# Designing a minibinder for ribosomal protein eL30

The target is large ribosomal subunit protein eL30 from the TACK group of archaea.

Target sequence: MIDIDKAIATAVKTGKVVFGAKEAMRSVKSGKARMIMIASNTLFSTKENLGHNGRLSEIPIVTYKGNNFDLGRICGKRFPVGTLTVKEPGDSAILKLIEEIEKEQTLSKSDGGGPISG

Starting binder sequence: SRRQAARLDKVLDEMAETFPDDNFIQHLEKIKAMKTVSDKLDYLLKLLGHMAKMVGDKKLKKLVKKMRKMNNAQIIEAAAAYVAEVAEEEANN

The two are predicted to dock like this:
Amino acid sequence: MIDIDKAIATAVKTGKVVFGAKEAMRSVKSGKARMIMIASNTLFSTKENLGHNGRLSEIPIVTYKGNNFDLGRICGKRFPVGTLTVKEPGDSAILKLIEEIEKEQTLSKSDGGGPISG
Amino acid sequence: SRRQAARLDKVLDEMAETFPDDNFIQHLEKIKAMKTVSDKLDYLLKLLGHMAKMVGDKKLKKLVKKMRKMNNAQIIEAAAAYVAEVAEEEANN
Repeated sequence: MIDIDKAIATAVKTGKVVFGAKEAMRSVKSGKARMIMIASNTLFSTKENLGHNGRLSEIPIVTYKGNNFDLGRICGKRFPVGTLTVKEPGDSAILKLIEEIEKEQTLSKSDGGGPISG
Repeated sequence: SRRQAARLDKVLDEMAETFPDDNFIQHLEKIKAMKTVSDKLDYLLKLLGHMAKMVGDKKLKKLVKKMRKMNNAQIIEAAAAYVAEVAEEEANN
């Protein structure tokens, strides 16, 4: 099983990652985000706002299984992280992992004519 | 006092700017709505202690332990200094 936690940590160490919903929205609107990750307990309003703008900019938004404290710890931060934005993956496999998840969802969608997105 | 409450609310605003997690910010708004400085600080110390434990911040854990022995004015200024320290660290990344 590929360790998404390690991929996140490597992206933070070796890539270009910014934190918070404000930075995520700024990045989505400028088109300079490769992906956005949100914690499992991110506020519904934040999730809806990012989802709307992410669809317009074709930027994938992925939910992390852990909460904001878990994600903050994985990122090596002294604070909780509810939202992070990957601008550059560095040495991490994070974009490949997300692309494989989306590829599987896209194949299912193409075959079945519109299953529920997750 | 009203002066201490106003000073603390300013520190909470700075904290909200420094810790950009919307869920965490909701807790800060709860604190701002409380009536007494003592209630605000009790909640704040619990919140910071929990954060220190969950993200593994040993420096903050030690600070919270010291803050529990301080008076209200001292706690407010220690919190302000902590927030400023984290903000400086993030600005230098």

All structures and binding outcomes here are computed predictions, and none has been measured in an experiment.

## The loop after helix 1 and the neighboring helices

Grafting P to M at position 20 onto the starting binder, our first parent, loosens its predicted grip. The binder's loop proline rests against target F19, G20 and F79, whereas methionine only grazes target F19, G20 and A21. The compact ring probably fits this surface better and helps hold the loop in shape.

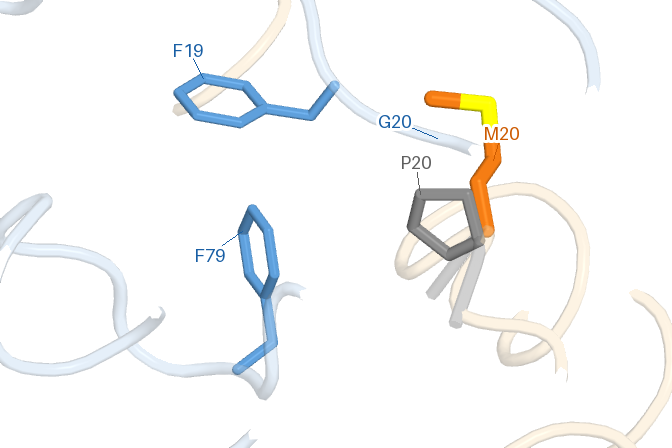
P to M at position 20, with the old side chain in gray, the new one in orange, and target F19, G20 and F79 in blue. In every panel, a dashed line is a polar contact in that particular model; the description keeps to bonds found in a majority of the models.

The binder bearing F to K at position 19 is predicted to engage the target far less tightly than the parent does. The binder's F19, in the same loop, lies against target F79. With lysine there, the binder cannot be placed reliably on the target, which suggests that a charge is a poor replacement for this nonpolar contact.

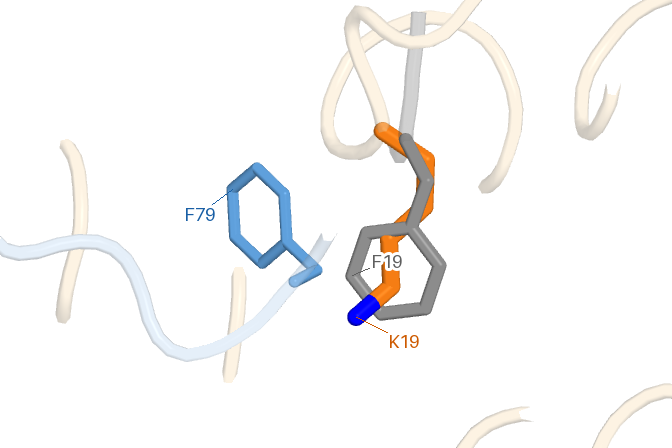
F to K at position 19, beside target F79.

Swapping E to D at position 17 together with M to E at position 51 is predicted to weaken binding. Position 17, in helix 1, makes no lasting target contact with either residue. In helix 3, M51 touches target F69, F79 and P80, and glutamate keeps only F69 and P80. A carboxylate among these nonpolar rings is the likelier cause, although the swaps are not tested separately.

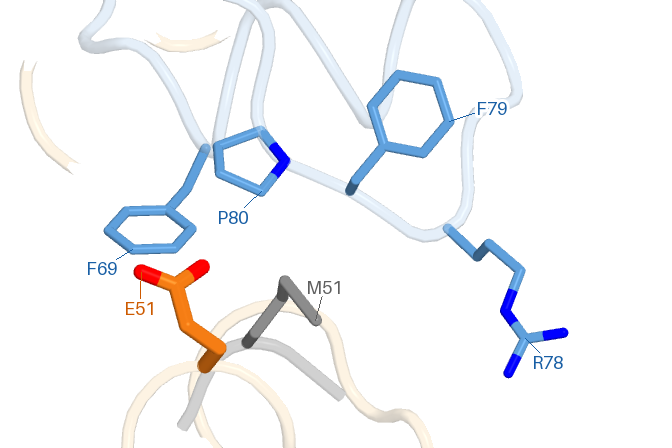
M to E at position 51, with target F69, R78, F79 and P80.

Introducing D to P at position 22 loosens the parent's modelled grip. This helix 2 aspartate leans on target L43 and hydrogen bonds to target T46. Proline keeps the first contact but cannot make the second, and binder P20 also loses target G20 and F79. Both the missing bond and a more constrained backbone may contribute.

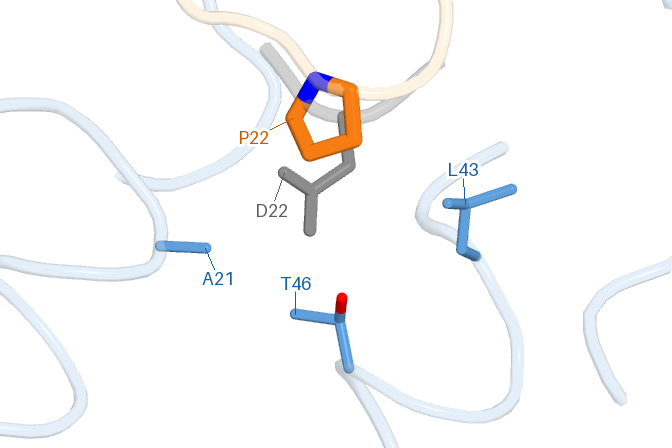
D to P at position 22, with target A21, L43 and T46.

## The surface around target R78 and F79

The variant with Y to L at position 82 and V to L at position 86 is expected to bind less tightly than the parent. Both sites lie in helix 5. Position 82 only brushes target R78 before and after, while position 86 trades its contact with target F79 for one with R78. Losing the aromatic partner may matter, but so may removing the tyrosine.

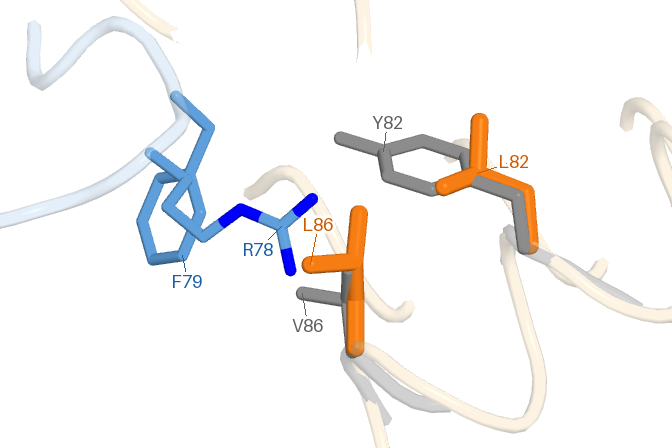
Y to L at position 82 and V to L at position 86, with target R78 and F79.

Swapping E to Q at position 89 is predicted to leave binding about the same. The salt bridge from this helix 5 site to target R78 becomes a hydrogen bond. A neutral partner seems sufficient, perhaps because binder D57 and E85 also pair with that arginine. The parent keeps E89.

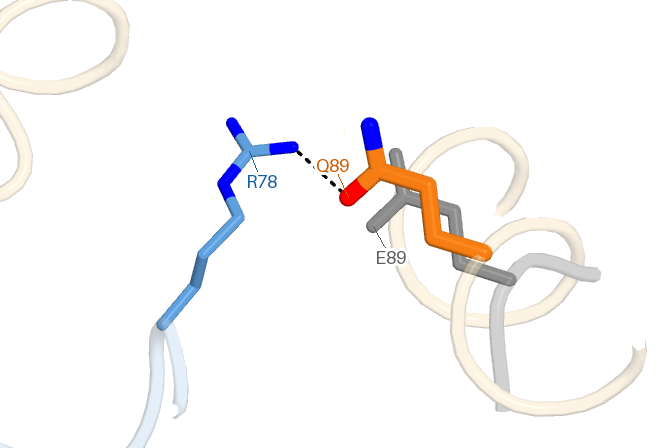
E to Q at position 89, beside target R78.

Grafting V to L at position 55 onto the parent improves its predicted grip. From helix 3, valine reaches target R78 and F79. Leucine keeps both and extends to target F69, G72 and P80, apparently filling a largely nonpolar hollow more completely. Although binder M51 loses its contact with target F79, this variant becomes the parent.

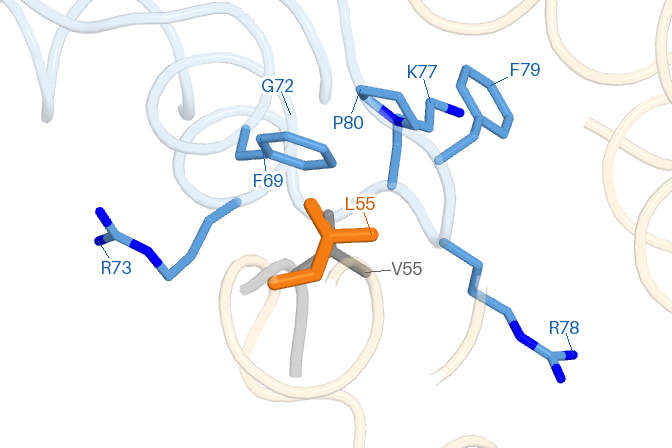
V to L at position 55, with target F69, G72, R78, F79 and P80 among the residues shown.

## Contacts from target A21 to P80

The binder bearing F to M at position 19 and D to E at position 22 is predicted to engage the target more tightly than the parent does. Methionine preserves the loop's nonpolar contact with target F79. The longer acid at position 22 keeps target L43 and reaches A21, though the hydrogen bond to T46 is absent in this model. Neither swap can be credited alone, and both are carried forward.

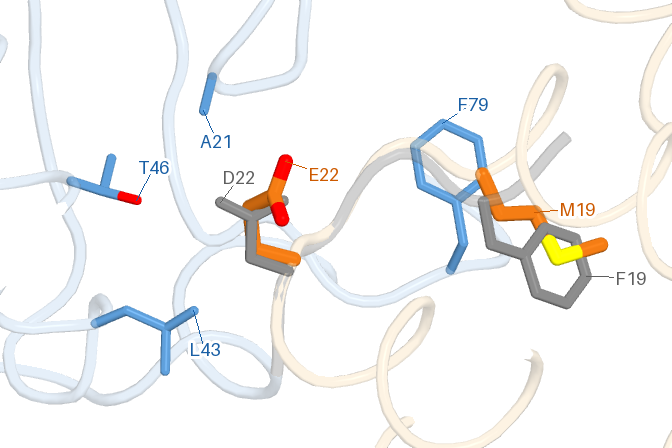
F to M at position 19 and D to E at position 22, with target A21, L43, T46 and F79.

Swapping K to D at position 59 leaves computed binding essentially unchanged. The helix 4 lysine sits near the like charge of target R78, while aspartate makes no consistent contact. Removing a repulsion might seem helpful, but this one probably costs little. K59 stays.

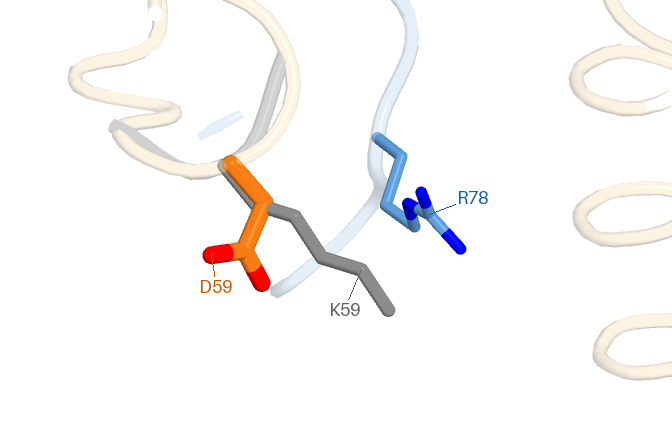
K to D at position 59, with target R78.

Adding M to Q at position 54 and L to M at position 55 leaves the parent's predicted grip about the same. Glutamine preserves both contacts of M54, lying against target F69 and hydrogen bonding through its backbone to target R73. M55 retains the leucine's partners and adds target R73 and P80. These extra contacts from helix 3 bring no clear gain for the pair, and neither swap is kept.

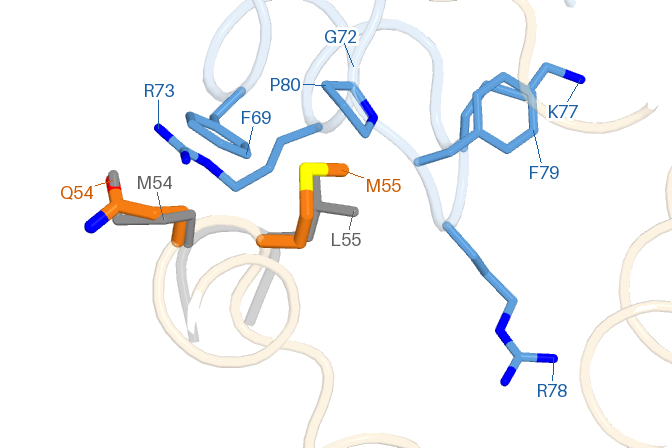
M to Q at position 54 and L to M at position 55, with target F69, G72, R73 and K77 through P80.

The variant with D to A at position 21 and E to K at position 89 is expected to bind far less tightly than the parent, and it has no dependable modelled position on the target. The loop residue D21 hydrogen bonds to target N68 and the backbone of target G82, which an alanine side chain cannot do. Lysine at position 89 would turn a salt bridge with target R78 into a meeting of like charges. Either change, or both, could be responsible.

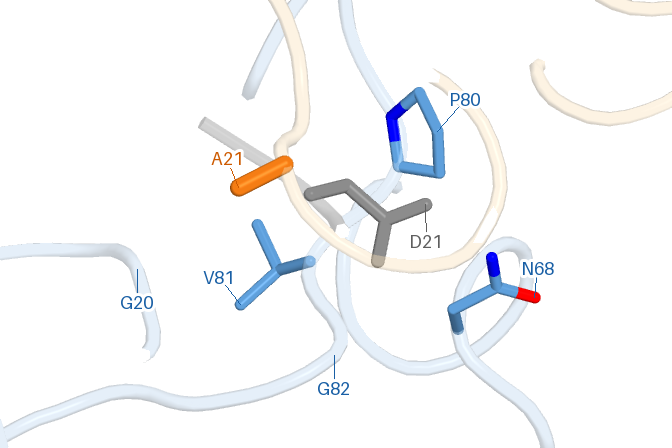
D to A at position 21, overlaid on the parent's pose, with target G20, N68, P80, V81 and G82.

Swapping D to N at position 21 is predicted to make little difference to binding. Asparagine keeps the hydrogen bond to target N68 and the contact with P80, but loses the bond to G82. A small polar side chain may therefore matter more than the charge itself. The parent retains D21.

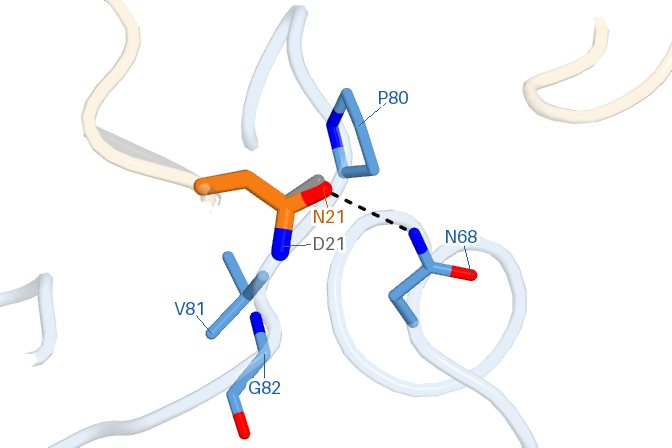
D to N at position 21, with target N68, P80, V81 and G82.

Grafting M to W at position 54 and V to E at position 86 onto the parent greatly loosens its predicted grip. Tryptophan maintains the contacts with target F69 and R73. Glutamate gains a salt bridge to target R78 but gives up valine's contact with F79, and binder E85 loses its own bridge to R78. Crowded acids on helix 5 or the bulk of tryptophan could explain the result.

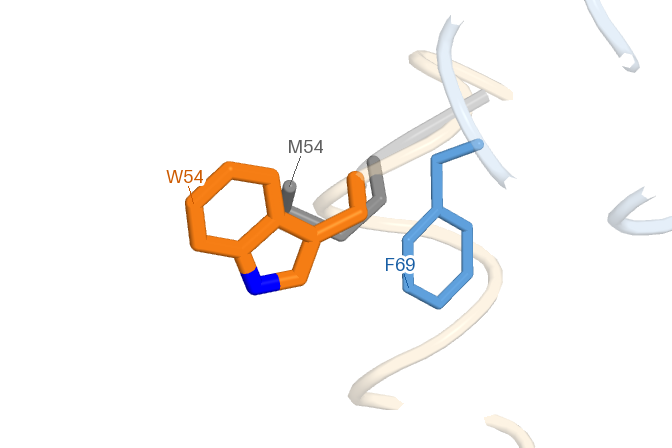
M to W at position 54, beside target F69.

## Helix 2 and target L43

The binder bearing N to L at position 23 is predicted to engage the target more tightly than the parent does. Asparagine touches target L43 and hydrogen bonds to the backbone of target N41, and leucine keeps only the L43 contact. Nearby, binder E22 settles against target T46, while binder Q26 leaves L43. Pairing two leucines plausibly outweighs the lost bond, and this variant becomes the parent.

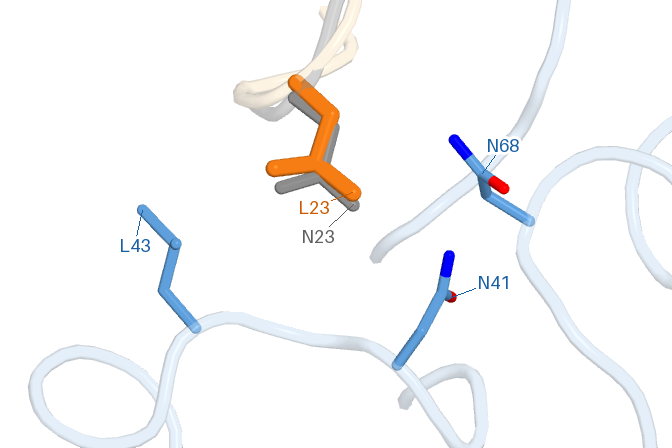
N to L at position 23, with target N41, L43 and N68.

Swapping E to L at position 22 is predicted to weaken binding. In the current parent, glutamate lies against target A21, L43 and T46 and hydrogen bonds to T46. Leucine touches only A21. Unlike its neighbor, this position seems to suit a side chain with a polar tip.

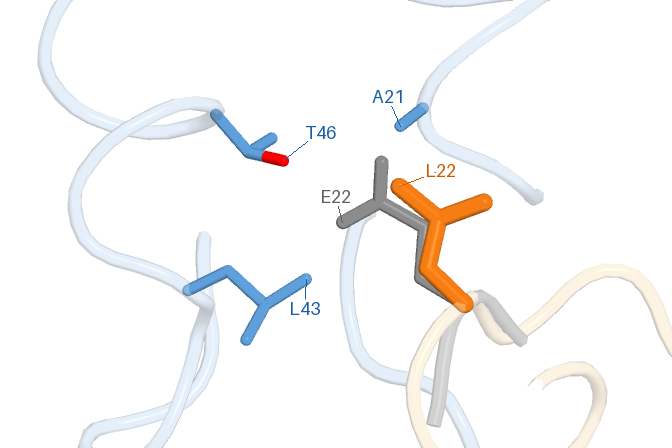
E to L at position 22, with target A21, L43 and T46.

## In and around the target's aromatic patch

Introducing M to R at position 51 and V to R at position 86 sharply loosens the modelled grip, leaving no reliable placement of the binder. In the parent, M51 meets target F69 and P80, and V86 meets target R78 and F79. The arginines would bring positive charge to nonpolar surfaces near target R78. That is a plausible cause, though the share of each swap is unknown.

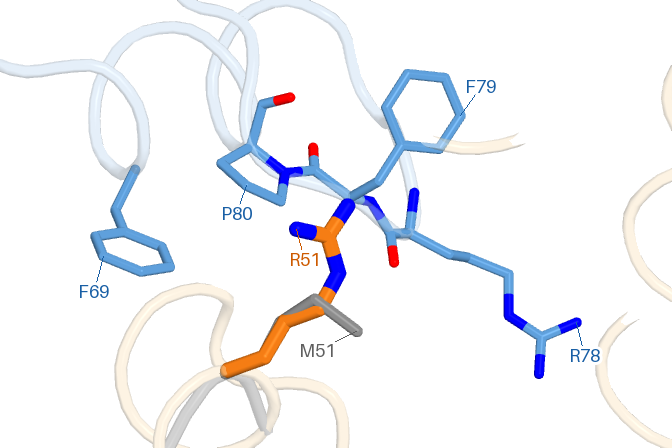
M to R at position 51, overlaid on the parent's pose, with target F69, R78, F79 and P80.

The variant with E to D at position 85 is expected to bind about as tightly as the parent. The shorter acid on helix 5 still forms a salt bridge with target R78, although binder D57 loses its bridge. The charges around this arginine appear to tolerate some rearrangement. E85 stays.

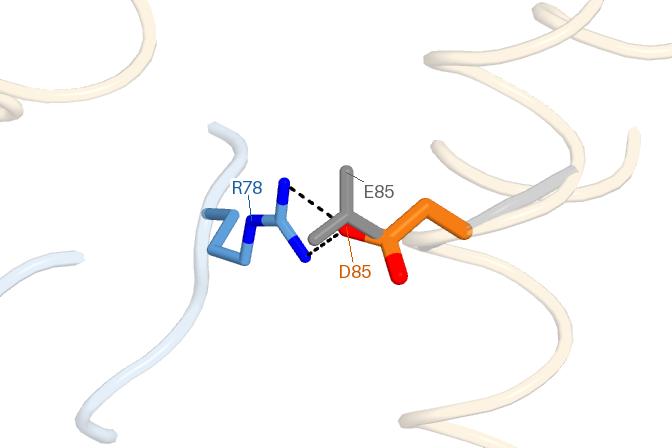
E to D at position 85, beside target R78.

Swapping E to D at position 22 and L to V at position 55, both returns to starting residues, is predicted to weaken binding. Aspartate keeps target L43 and the hydrogen bond to T46 but no longer reaches A21. Valine falls short of target F69, which binder M51 also loses. This agrees with the earlier predicted benefit of L55 alone, but leaves the contribution of position 22 unresolved.

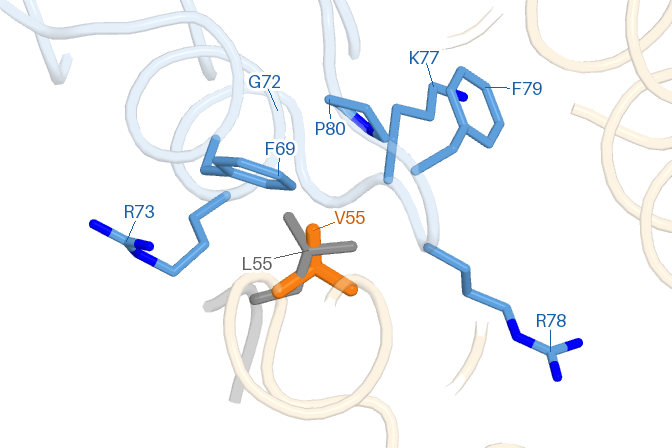
L to V at position 55, with target F69, G72, R73 and K77 through P80.

Grafting D to W at position 21 onto the parent greatly loosens its predicted grip. Aspartate fits against target P80 while bonding to target N68 and G82, whereas the tryptophan variant yields no trustworthy bound arrangement. Since asparagine is tolerated here, the likely problem is a large ring that can neither fit the site nor reproduce its polar contacts.

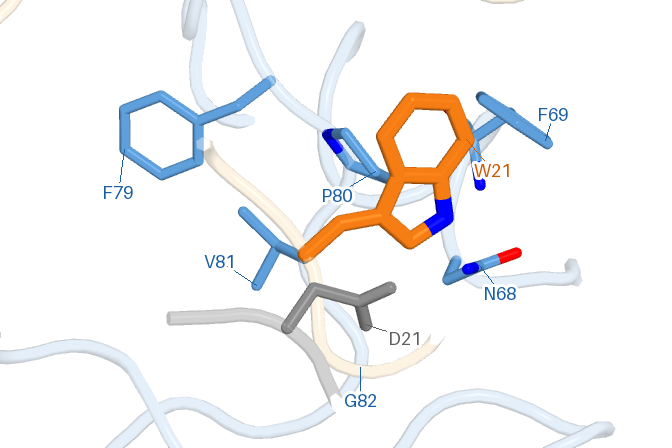
D to W at position 21, overlaid on the parent's pose, with target N68, F69 and F79 through G82.

## The whole interface

The best design carries F to M at position 19, D to E at position 22, N to L at position 23 and V to L at position 55. It is predicted to bind far better than the starting binder, and its interface is modelled with confidence.

Final binder sequence: SRRQAARLDKVLDEMAETMPDELFIQHLEKIKAMKTVSDKLDYLLKLLGHMAKMLGDKKLKKLVKKMRKMNNAQIIEAAAAYVAEVAEEEANN

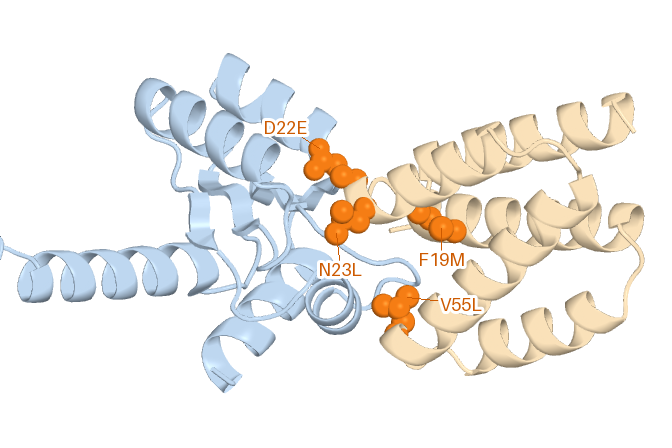
The final complex, with the target in pale blue, the binder in pale orange and the side chains that differ from the start as orange spheres.

The predictions favor a binder that covers target F69, F79 and P80 with nonpolar side chains: methionine or phenylalanine at position 19, methionine at 51, leucine rather than valine at 55, and valine at 86. In the loop, they favor proline at 20 and a small hydrogen-bonding residue, aspartate or asparagine, at 21. On helix 2, they favor an acid at 22 near target T46 and leucine at 23 against target L43. Binder acids at 57, 85 and 89 surround target R78, with conservative swaps tolerated at 85 and 89, and the untested E90 pairs with target K77.

The predictions argue against lysine at binder position 19, methionine at 20, tryptophan at 21, and proline or leucine at 22. Charged residues at 51 and 86 also look best avoided, although that evidence comes only from paired swaps.